Side-chain changes in a minibinder against a Rhodobacterales cAMP-binding protein

The starting design was a helical minibinder of 72 residues, set against the strands and an adjoining helix of a cAMP-binding protein from Rhodobacterales.

Target sequence: MAVFFNFKAGQTIYKASTMPDGAYIVHSGEVDLVSPGHMHLTTLHAGEIFGEIGQLLDERRTVNAIARTDCILTHVSSAVLTQKMEKVDPAIKGIIRALATRLTEANSTNEKIWSELQMYKSLT

Starting binder sequence: DHPLTEEDARDPEIKAYLEAEPDGRKLLRKMIAGGATLGEFKAIIKAAALNDDTPEEAFESFLEYQKLKAKQ

Here is the predicted structure of the unmutated complex.
Amino acid sequence: MAVFFNFKAGQTIYKASTMPDGAYIVHSGEVDLVSPGHMHLTTLHAGEIFGEIGQLLDERRTVNAIARTDCILTHVSSAVLTQKMEKVDPAIKGIIRALATRLTEANSTNEKIWSELQMYKSLT
Amino acid sequence: DHPLTEEDARDPEIKAYLEAEPDGRKLLRKMIAGGATLGEFKAIIKAAALNDDTPEEAFESFLEYQKLKAKQ
């Protein structure tokens, strides 16, 4: 049975470094993913899933998720995701983990570059 | 995001869904007639797959949710 949540524009869906309670699918509206240092990473639209990386890897949220507009989200529970992952070939799990790790590292690198650019702008 | 049309059957995710589901075209047409967007259709089929629901069940659950929300 699907569970639906509403968020108003500007509401925080979850914060970086918190433990996940599942993942979300955007049913309608838009969601911003924002780095822990407050750099905008991407805007998600209806049909997209998010919050899956930390949940799939049993790790803390890697980014903040914030409603950009009023949103309707579908929640996918931790139990459901765990059950689905238990059925996945271990080699495929390893590939998923590698890709998730690389994405997290790319976001961190981008934030470092962005932070250095902000410092440079403040000197000029 | 845009209003769902029959041409969206070419979208890779929708194409894969239609190939796997014998009655998938019926749901696509139903949601087109209902004014759904491409993103809304994708959200329904994704939610159904993850929750082990049929896409029709997932769509009906969403419609029921909207009815309850509208009464508030």

Binder helix 4 lay across the strands. Its Gly39 and Lys46 hydrogen-bonded to the backbone of target Gly47, Ala43 and Ile44 rested on target His27, and Leu50 met target Val76. Binder Ala49, through its backbone, and Asp52, through a salt bridge, held target Lys84. From helix 5, Phe62 and Tyr65 covered target Phe4 and Ile72, while Lys69 reached target Asn6.

All structures here were computed, and every effect on binding was inferred from those models rather than measured. Each mutant changed the binder and was compared with the running best, initially the starting design.

1. Ala47Ile/Phe62Leu was predicted to bind more weakly. In helix 4, Ile47 pressed against target Phe4, Ile25 and Thr74, where alanine had only brushed the last two. In helix 5, Leu62 kept target Phe4 and His27 but lost Ile72. Crowding by the branched isoleucine or loss of the aromatic ring could have been responsible.

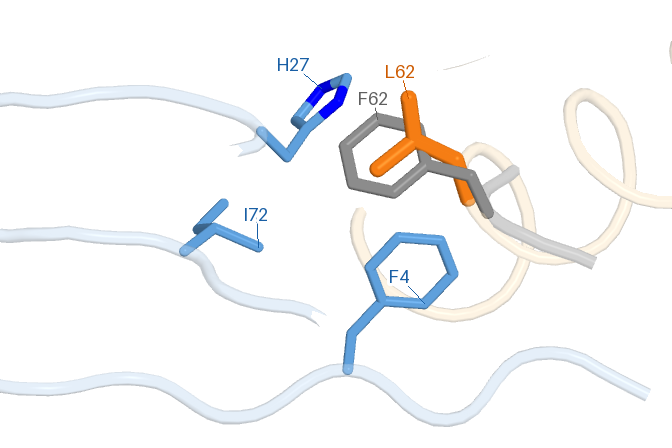
Phe62Leu beside target Phe4, His27 and Ile72, with the old side chain gray, the new one orange and target residues blue. In every panel, a dashed line is a polar contact in that particular model; the text follows the consensus of the predictions, so the two can differ.

2. Lys42Arg left predicted binding essentially unchanged. Both side chains, on helix 4, merely grazed target Gly47, so the swap kept the positive charge without finding a new partner.

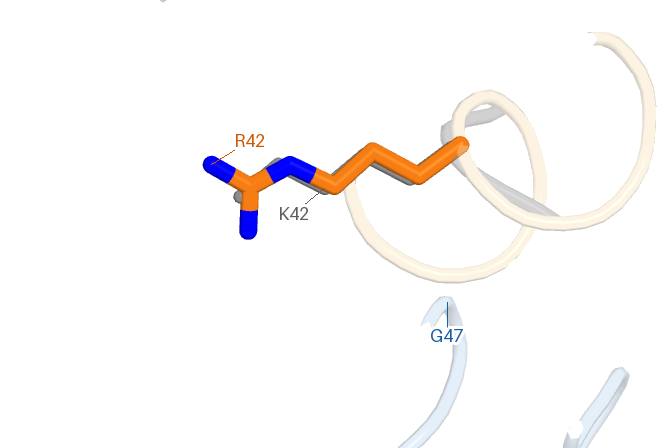
Lys42Arg near target Gly47.

3. Phe62Leu/Tyr65Leu was expected neither to help nor to hurt. Leu62 again gave up target Ile72, while Leu65 retained target Phe4 and Ile72 and added Phe5 and Asn6. Aliphatic side chains could apparently cover this largely nonpolar patch about as well as the rings.

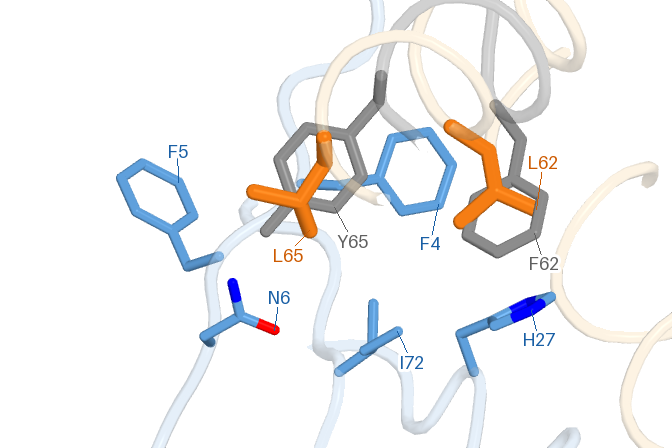
Phe62Leu and Tyr65Leu with target Phe4, Phe5, Asn6, His27 and Ile72.

4. Lys69Thr made little difference to predicted binding. Near the end of helix 5, lysine had lain against target Asn6 and hydrogen-bonded to it, whereas the short threonine hardly reached it. That peripheral bond was probably worth little, since water can satisfy exposed polar groups.

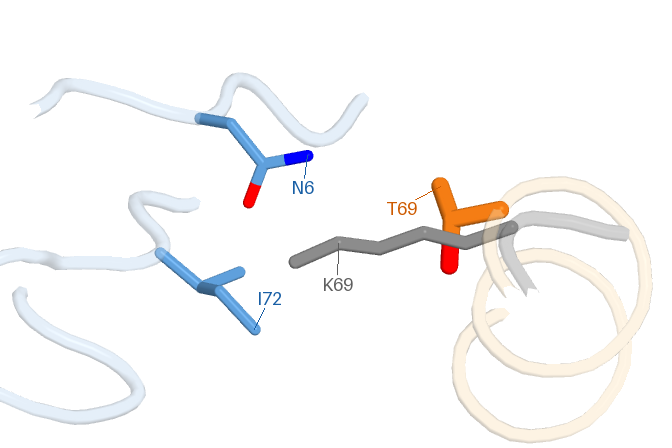
Lys69Thr with target Asn6 and Ile72.

5. Ala43Ser/Tyr65Phe was predicted to bind more tightly and became the running best. Ser43 preserved alanine's close fit against target His27 and added a hydrogen bond to it. Phe65, lacking the tyrosine hydroxyl, extended its packing from target Phe4 and Ile72 to Phe5 and Asn6. Binder Ile44 also reached target Phe4, and binder Asp53 engaged target Met1 and Ala2. Either change, or both, could have supplied the gain.

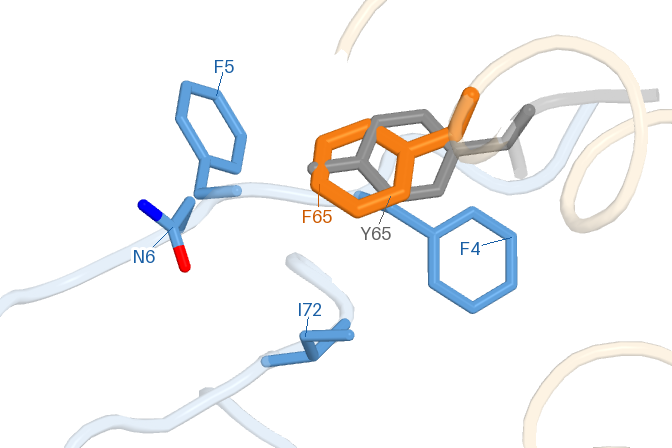
Tyr65Phe with target Phe4, Phe5, Asn6 and Ile72.

6. With Asp53Tyr/Ala58Val, predicted binding stayed about level. Tyr53, in the loop after helix 4, lay against target Met1 and Ala2, and its backbone hydrogen-bond partner was Met1 where aspartate's had been Ala2. Val58 in helix 5 met target Ala2, but binder Ile44 lost target Phe4. The extra bulk at the target's N-terminus seemed only to trade contacts.

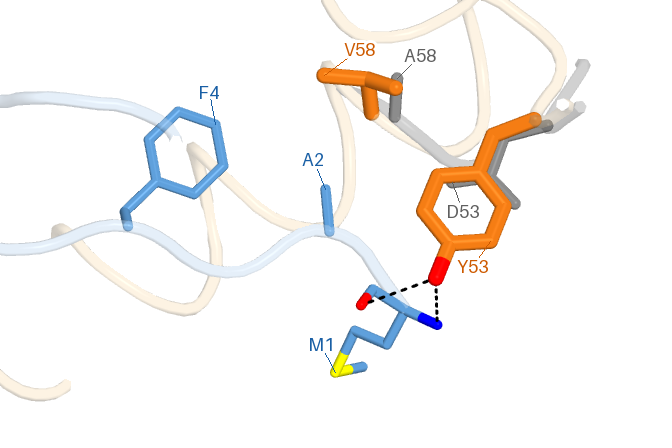
Asp53Tyr and Ala58Val with target Met1, Ala2 and Phe4.

7. Lys46Glu was expected to hurt binding. The helix 4 lysine had laid its long chain on target Ile25 and hydrogen-bonded to the backbone of target Gly47. Glutamate only skimmed these residues and target Glu48. A carboxylate cannot donate a hydrogen bond to a backbone carbonyl, and a negative charge near Glu48 probably added to the penalty.

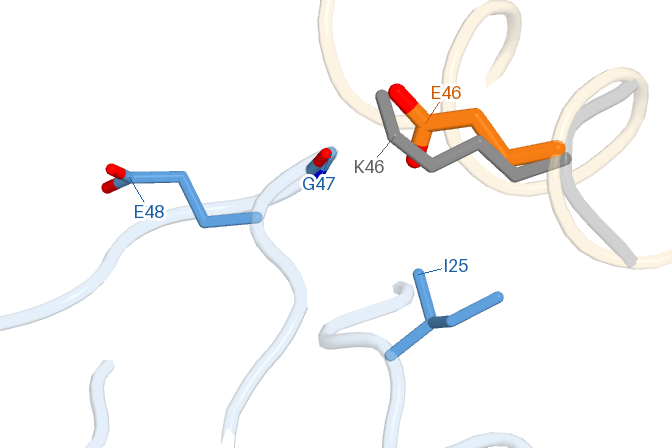
Lys46Glu with target Ile25, Gly47 and Glu48.

8. Leu50Phe was predicted to improve binding and was carried forward. Late in helix 4, leucine had packed against target Val76 alone, whereas phenylalanine reached target Ile25, Ile49, Val76, Val80 and Leu81. The ring appeared to fill a hydrophobic pocket between the strands and the helix, outweighing small losses at target Thr74 and Met1.

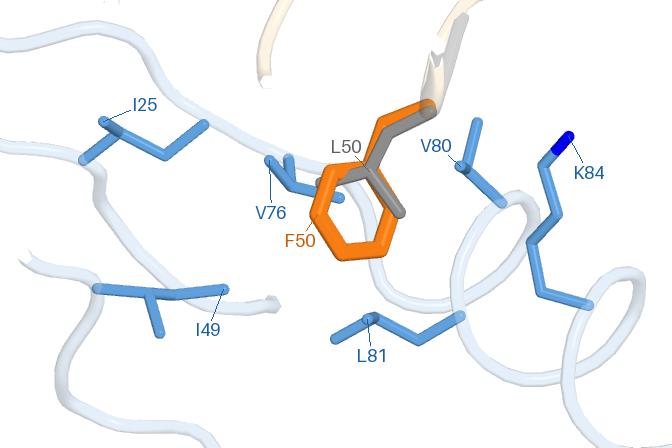
Leu50Phe among target Ile25, Ile49, Val76, Val80, Leu81 and Lys84.

9. Asp52Pro/Phe65Tyr came out about even with the running best in predicted binding. Proline in the loop abolished the salt bridge to target Lys84. Tyr65 left target Phe5 and Asn6 for His27 and Ser28, hydrogen-bonding to the His27 backbone, while binder Glu40 and Ile44 came off His27. New backbone bonds to the target's N-terminus may have helped offset the losses.

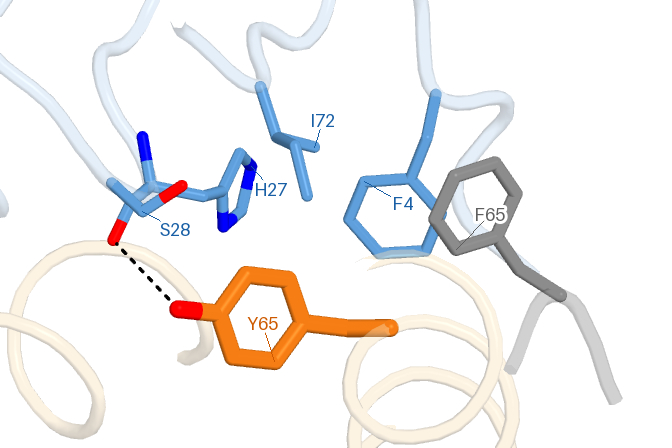
Phe65Tyr with target Phe4, His27, Ser28 and Ile72, the old binder laid onto the new pose.

10. Asp1Leu/Asp52Met was predicted to impair binding. Asp1, at the binder's N-terminus, had only grazed target Ala46, and leucine found no lasting partner. Neither did Met52, which forfeited the salt bridge to target Lys84. Binder Phe50 also slipped off target Ile25. The bridge alone was an incomplete explanation, as the previous mutant had lost it without net cost.

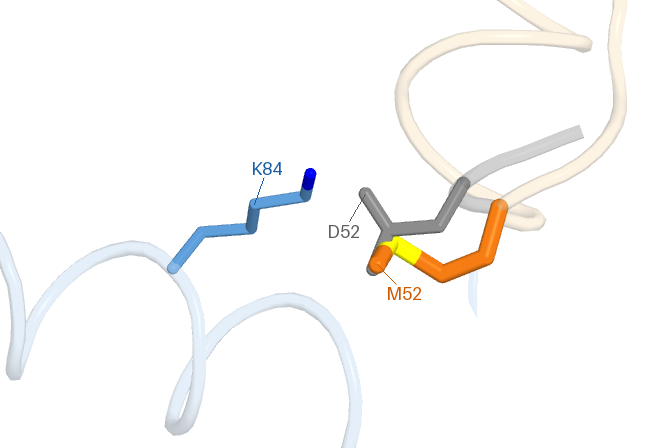
Asp52Met near target Lys84.

11. Ala58Gly was predicted to bind more weakly, although neither residue did more than brush the target. Elsewhere, binder Ile44, Phe50 and Asn51 lost their packing on target Phe4, Ile25 and Met1, respectively. Glycine tends to destabilize helices, so the effect may have come indirectly, through a looser helix 5.

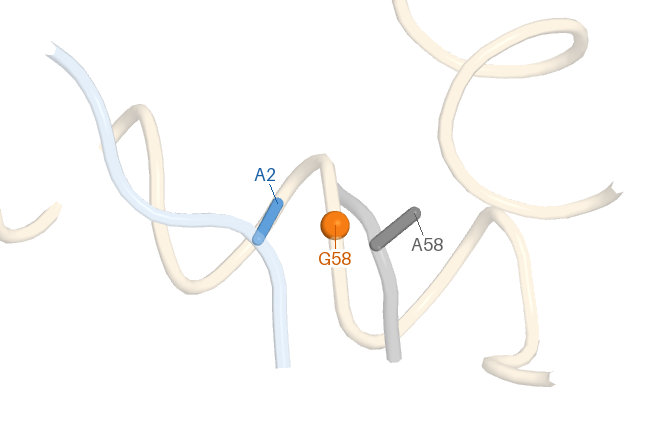
Ala58Gly near target Ala2.

12. Ala47Thr/Phe50Ile was expected to hurt. Thr47 gained packing on target Ala2 and Thr74 and a hydrogen bond to the latter, but Ile50 retained only target Val76 from the pocket. Withdrawal of the ring was the likelier cause, given its earlier benefit, though a cost from the branched threonine could not be excluded.

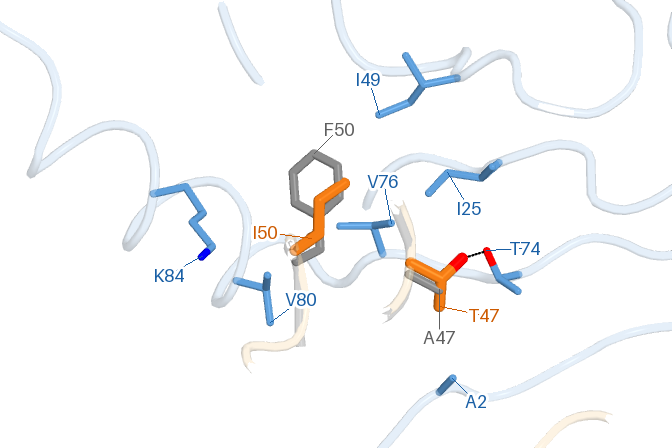
Ala47Thr and Phe50Ile with target Ala2, Ile25, Ile49, Thr74, Val76, Val80 and Lys84.

13. Predicted binding weakened with Glu40Met/Ser43Ala. Both helix 4 residues had packed on target His27. Met40 made only glancing contact, and Ala43 stayed in place without the hydrogen bond. Binder Lys46 and Phe50 also lost target Ile25. This suggested that polar side chains around the imidazole helped seat the helix, without showing which mattered more.

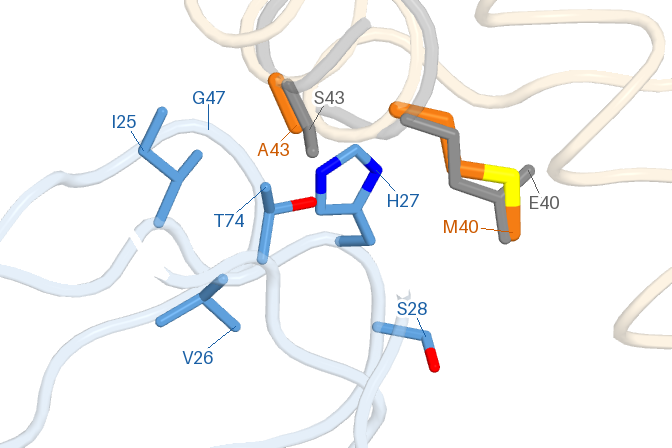
Glu40Met and Ser43Ala with target Ile25, Val26, His27, Ser28, Gly47 and Thr74.

14. Asp52Trp/Phe62Gln had no clear effect on predicted binding. Trp52 replaced the salt bridge with packing against target Lys84, whose long aliphatic stem can support a ring. Gln62 exchanged packing on target Phe4, His27 and Ile72 for a hydrogen bond to His27. Each position thus kept a partner through different chemistry, which may explain the tolerance.

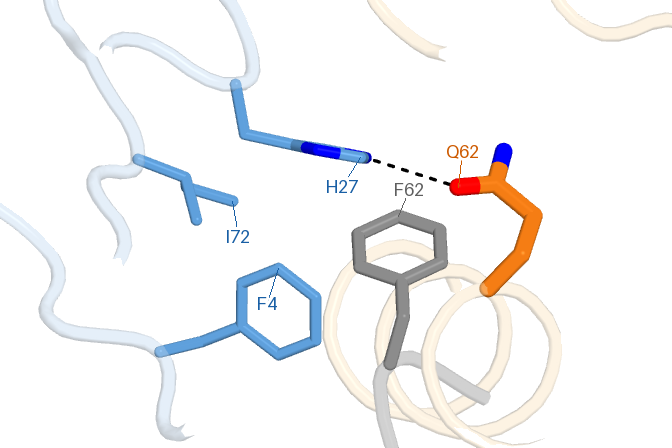
Phe62Gln with target Phe4, His27 and Ile72.

15. Phe62Leu on its own was predicted to bind about as well as the running best. Leucine once more held target Phe4 and His27 and released Ile72, so that contact looked dispensable. In hindsight this pointed to Ala47Ile as the liability in the first mutant, although the background had since changed.

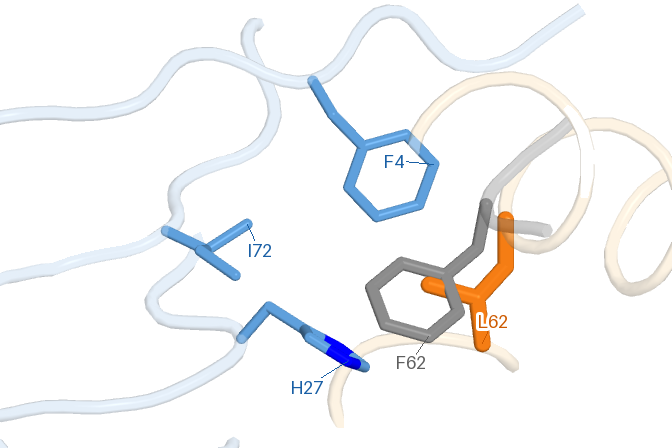
Phe62Leu with target Phe4, His27 and Ile72.

16. Asp52Thr/Phe62Trp was predicted to impair binding. Thr52 lost the salt bridge to target Lys84 and offered nothing in its place. Trp62 met the same target residues as phenylalanine, but neighboring binder Phe65 withdrew from target Phe5 and Asn6, and binder Phe50 from target Ile25. The larger indole may have displaced its neighbor, though the two changes could not be separated.

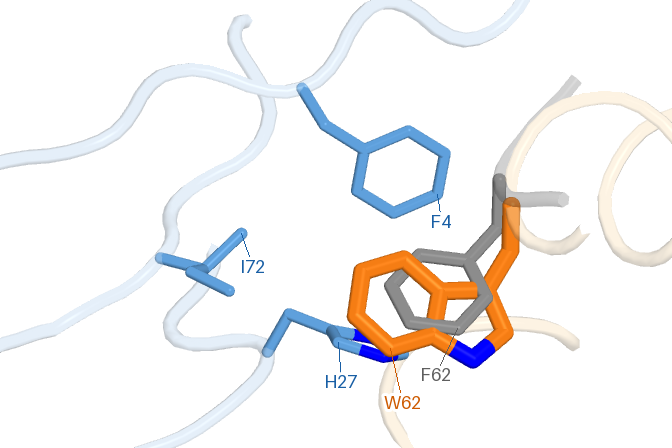
Phe62Trp with target Phe4, His27 and Ile72.

17. Asp1Glu/Asn51His was expected to help and became the new running best. Glu1 made no persistent contact, giving up a faint one with target Ala46. At the end of helix 4, asparagine had packed on target Met1; His51 kept that contact, added target Ala2 and hydrogen-bonded to the backbone of target His75. A ring able both to pack and to bond to a strand made histidine the more plausible contributor, though it was not tested alone.

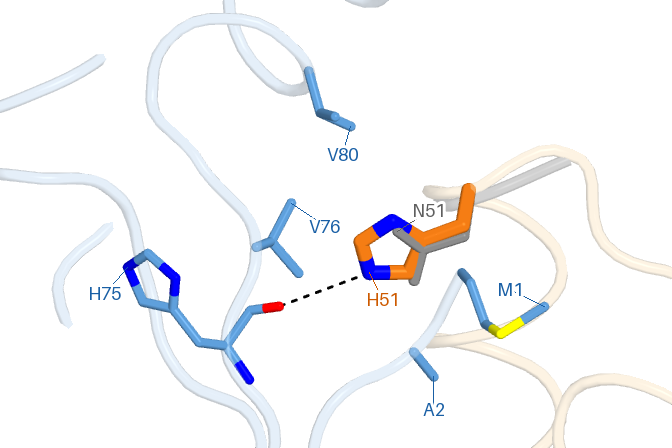
Asn51His with target Met1, Ala2, His75, Val76 and Val80.

18. Phe50Leu/Phe62Tyr was predicted to bind more weakly. Leu50 fell back to target Val76 alone, and Tyr62 lost steady contact with target Phe4, His27 and Ile72. Binder Phe65 moved toward target His27 and Ser28, while binder Glu40 came off His27. Vacating the pocket probably hurt, and the added hydroxyl at position 62 may have been hard to accommodate too.

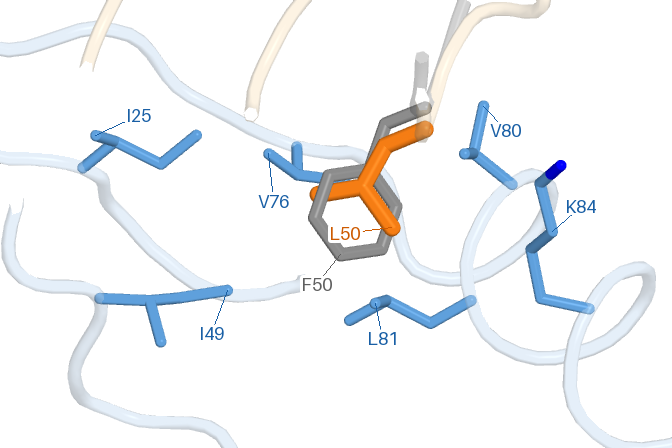
Phe50Leu among target Ile25, Ile49, Val76, Val80, Leu81 and Lys84.

The best design overall was mutant 17, carrying Asp1Glu/Ala43Ser/Leu50Phe/Asn51His/Tyr65Phe. It was predicted to bind far more tightly than the starting design, with a confidently modelled interface.

Final binder sequence: EHPLTEEDARDPEIKAYLEAEPDGRKLLRKMIAGGATLGEFKSIIKAAAFHDDTPEEAFESFLEFQKLKAKQ

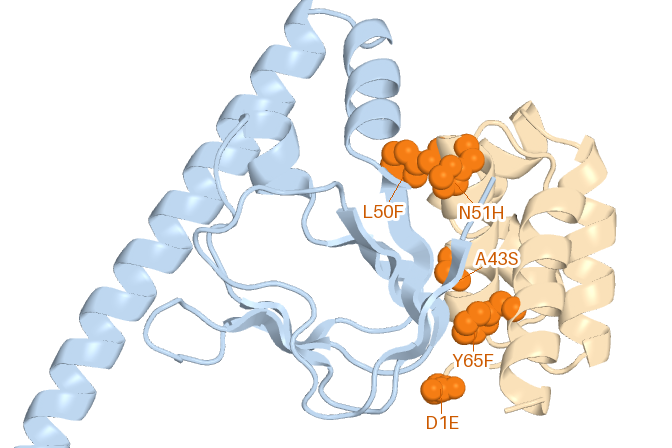
The final complex, with the target pale blue, the binder pale orange and side chains that differ from the start as orange spheres.

Against this target, the predictions favored a helix 4 anchored by both hydrophobic packing and hydrogen bonds. The clearest evidence, from single changes, was for phenylalanine at binder position 50, in the pocket of target Ile25, Ile49, Val76, Val80 and Leu81, and for lysine at binder position 46, spanning target Ile25 and the Gly47 backbone. Paired changes supported Ser43 and Glu40 around target His27, and His51 against the backbone of target His75.

On helix 5, the models favored nonpolar cover for target Phe4 and Ile72, with phenylalanine at binder position 65, though leucine and tyrosine were workable. Binder position 62 accepted phenylalanine, leucine or, in one pairing, glutamine. Binder Asp52 suited target Lys84 but was not indispensable, and positions 42 and 69 were indifferent to the changes tried.

The predictions argued against glutamate at binder position 46, glycine at 58, and leucine or isoleucine at 50. Branched residues at 47, methionine or threonine at 52, and tryptophan or tyrosine at 62 also deserved caution, although each appeared only alongside another change.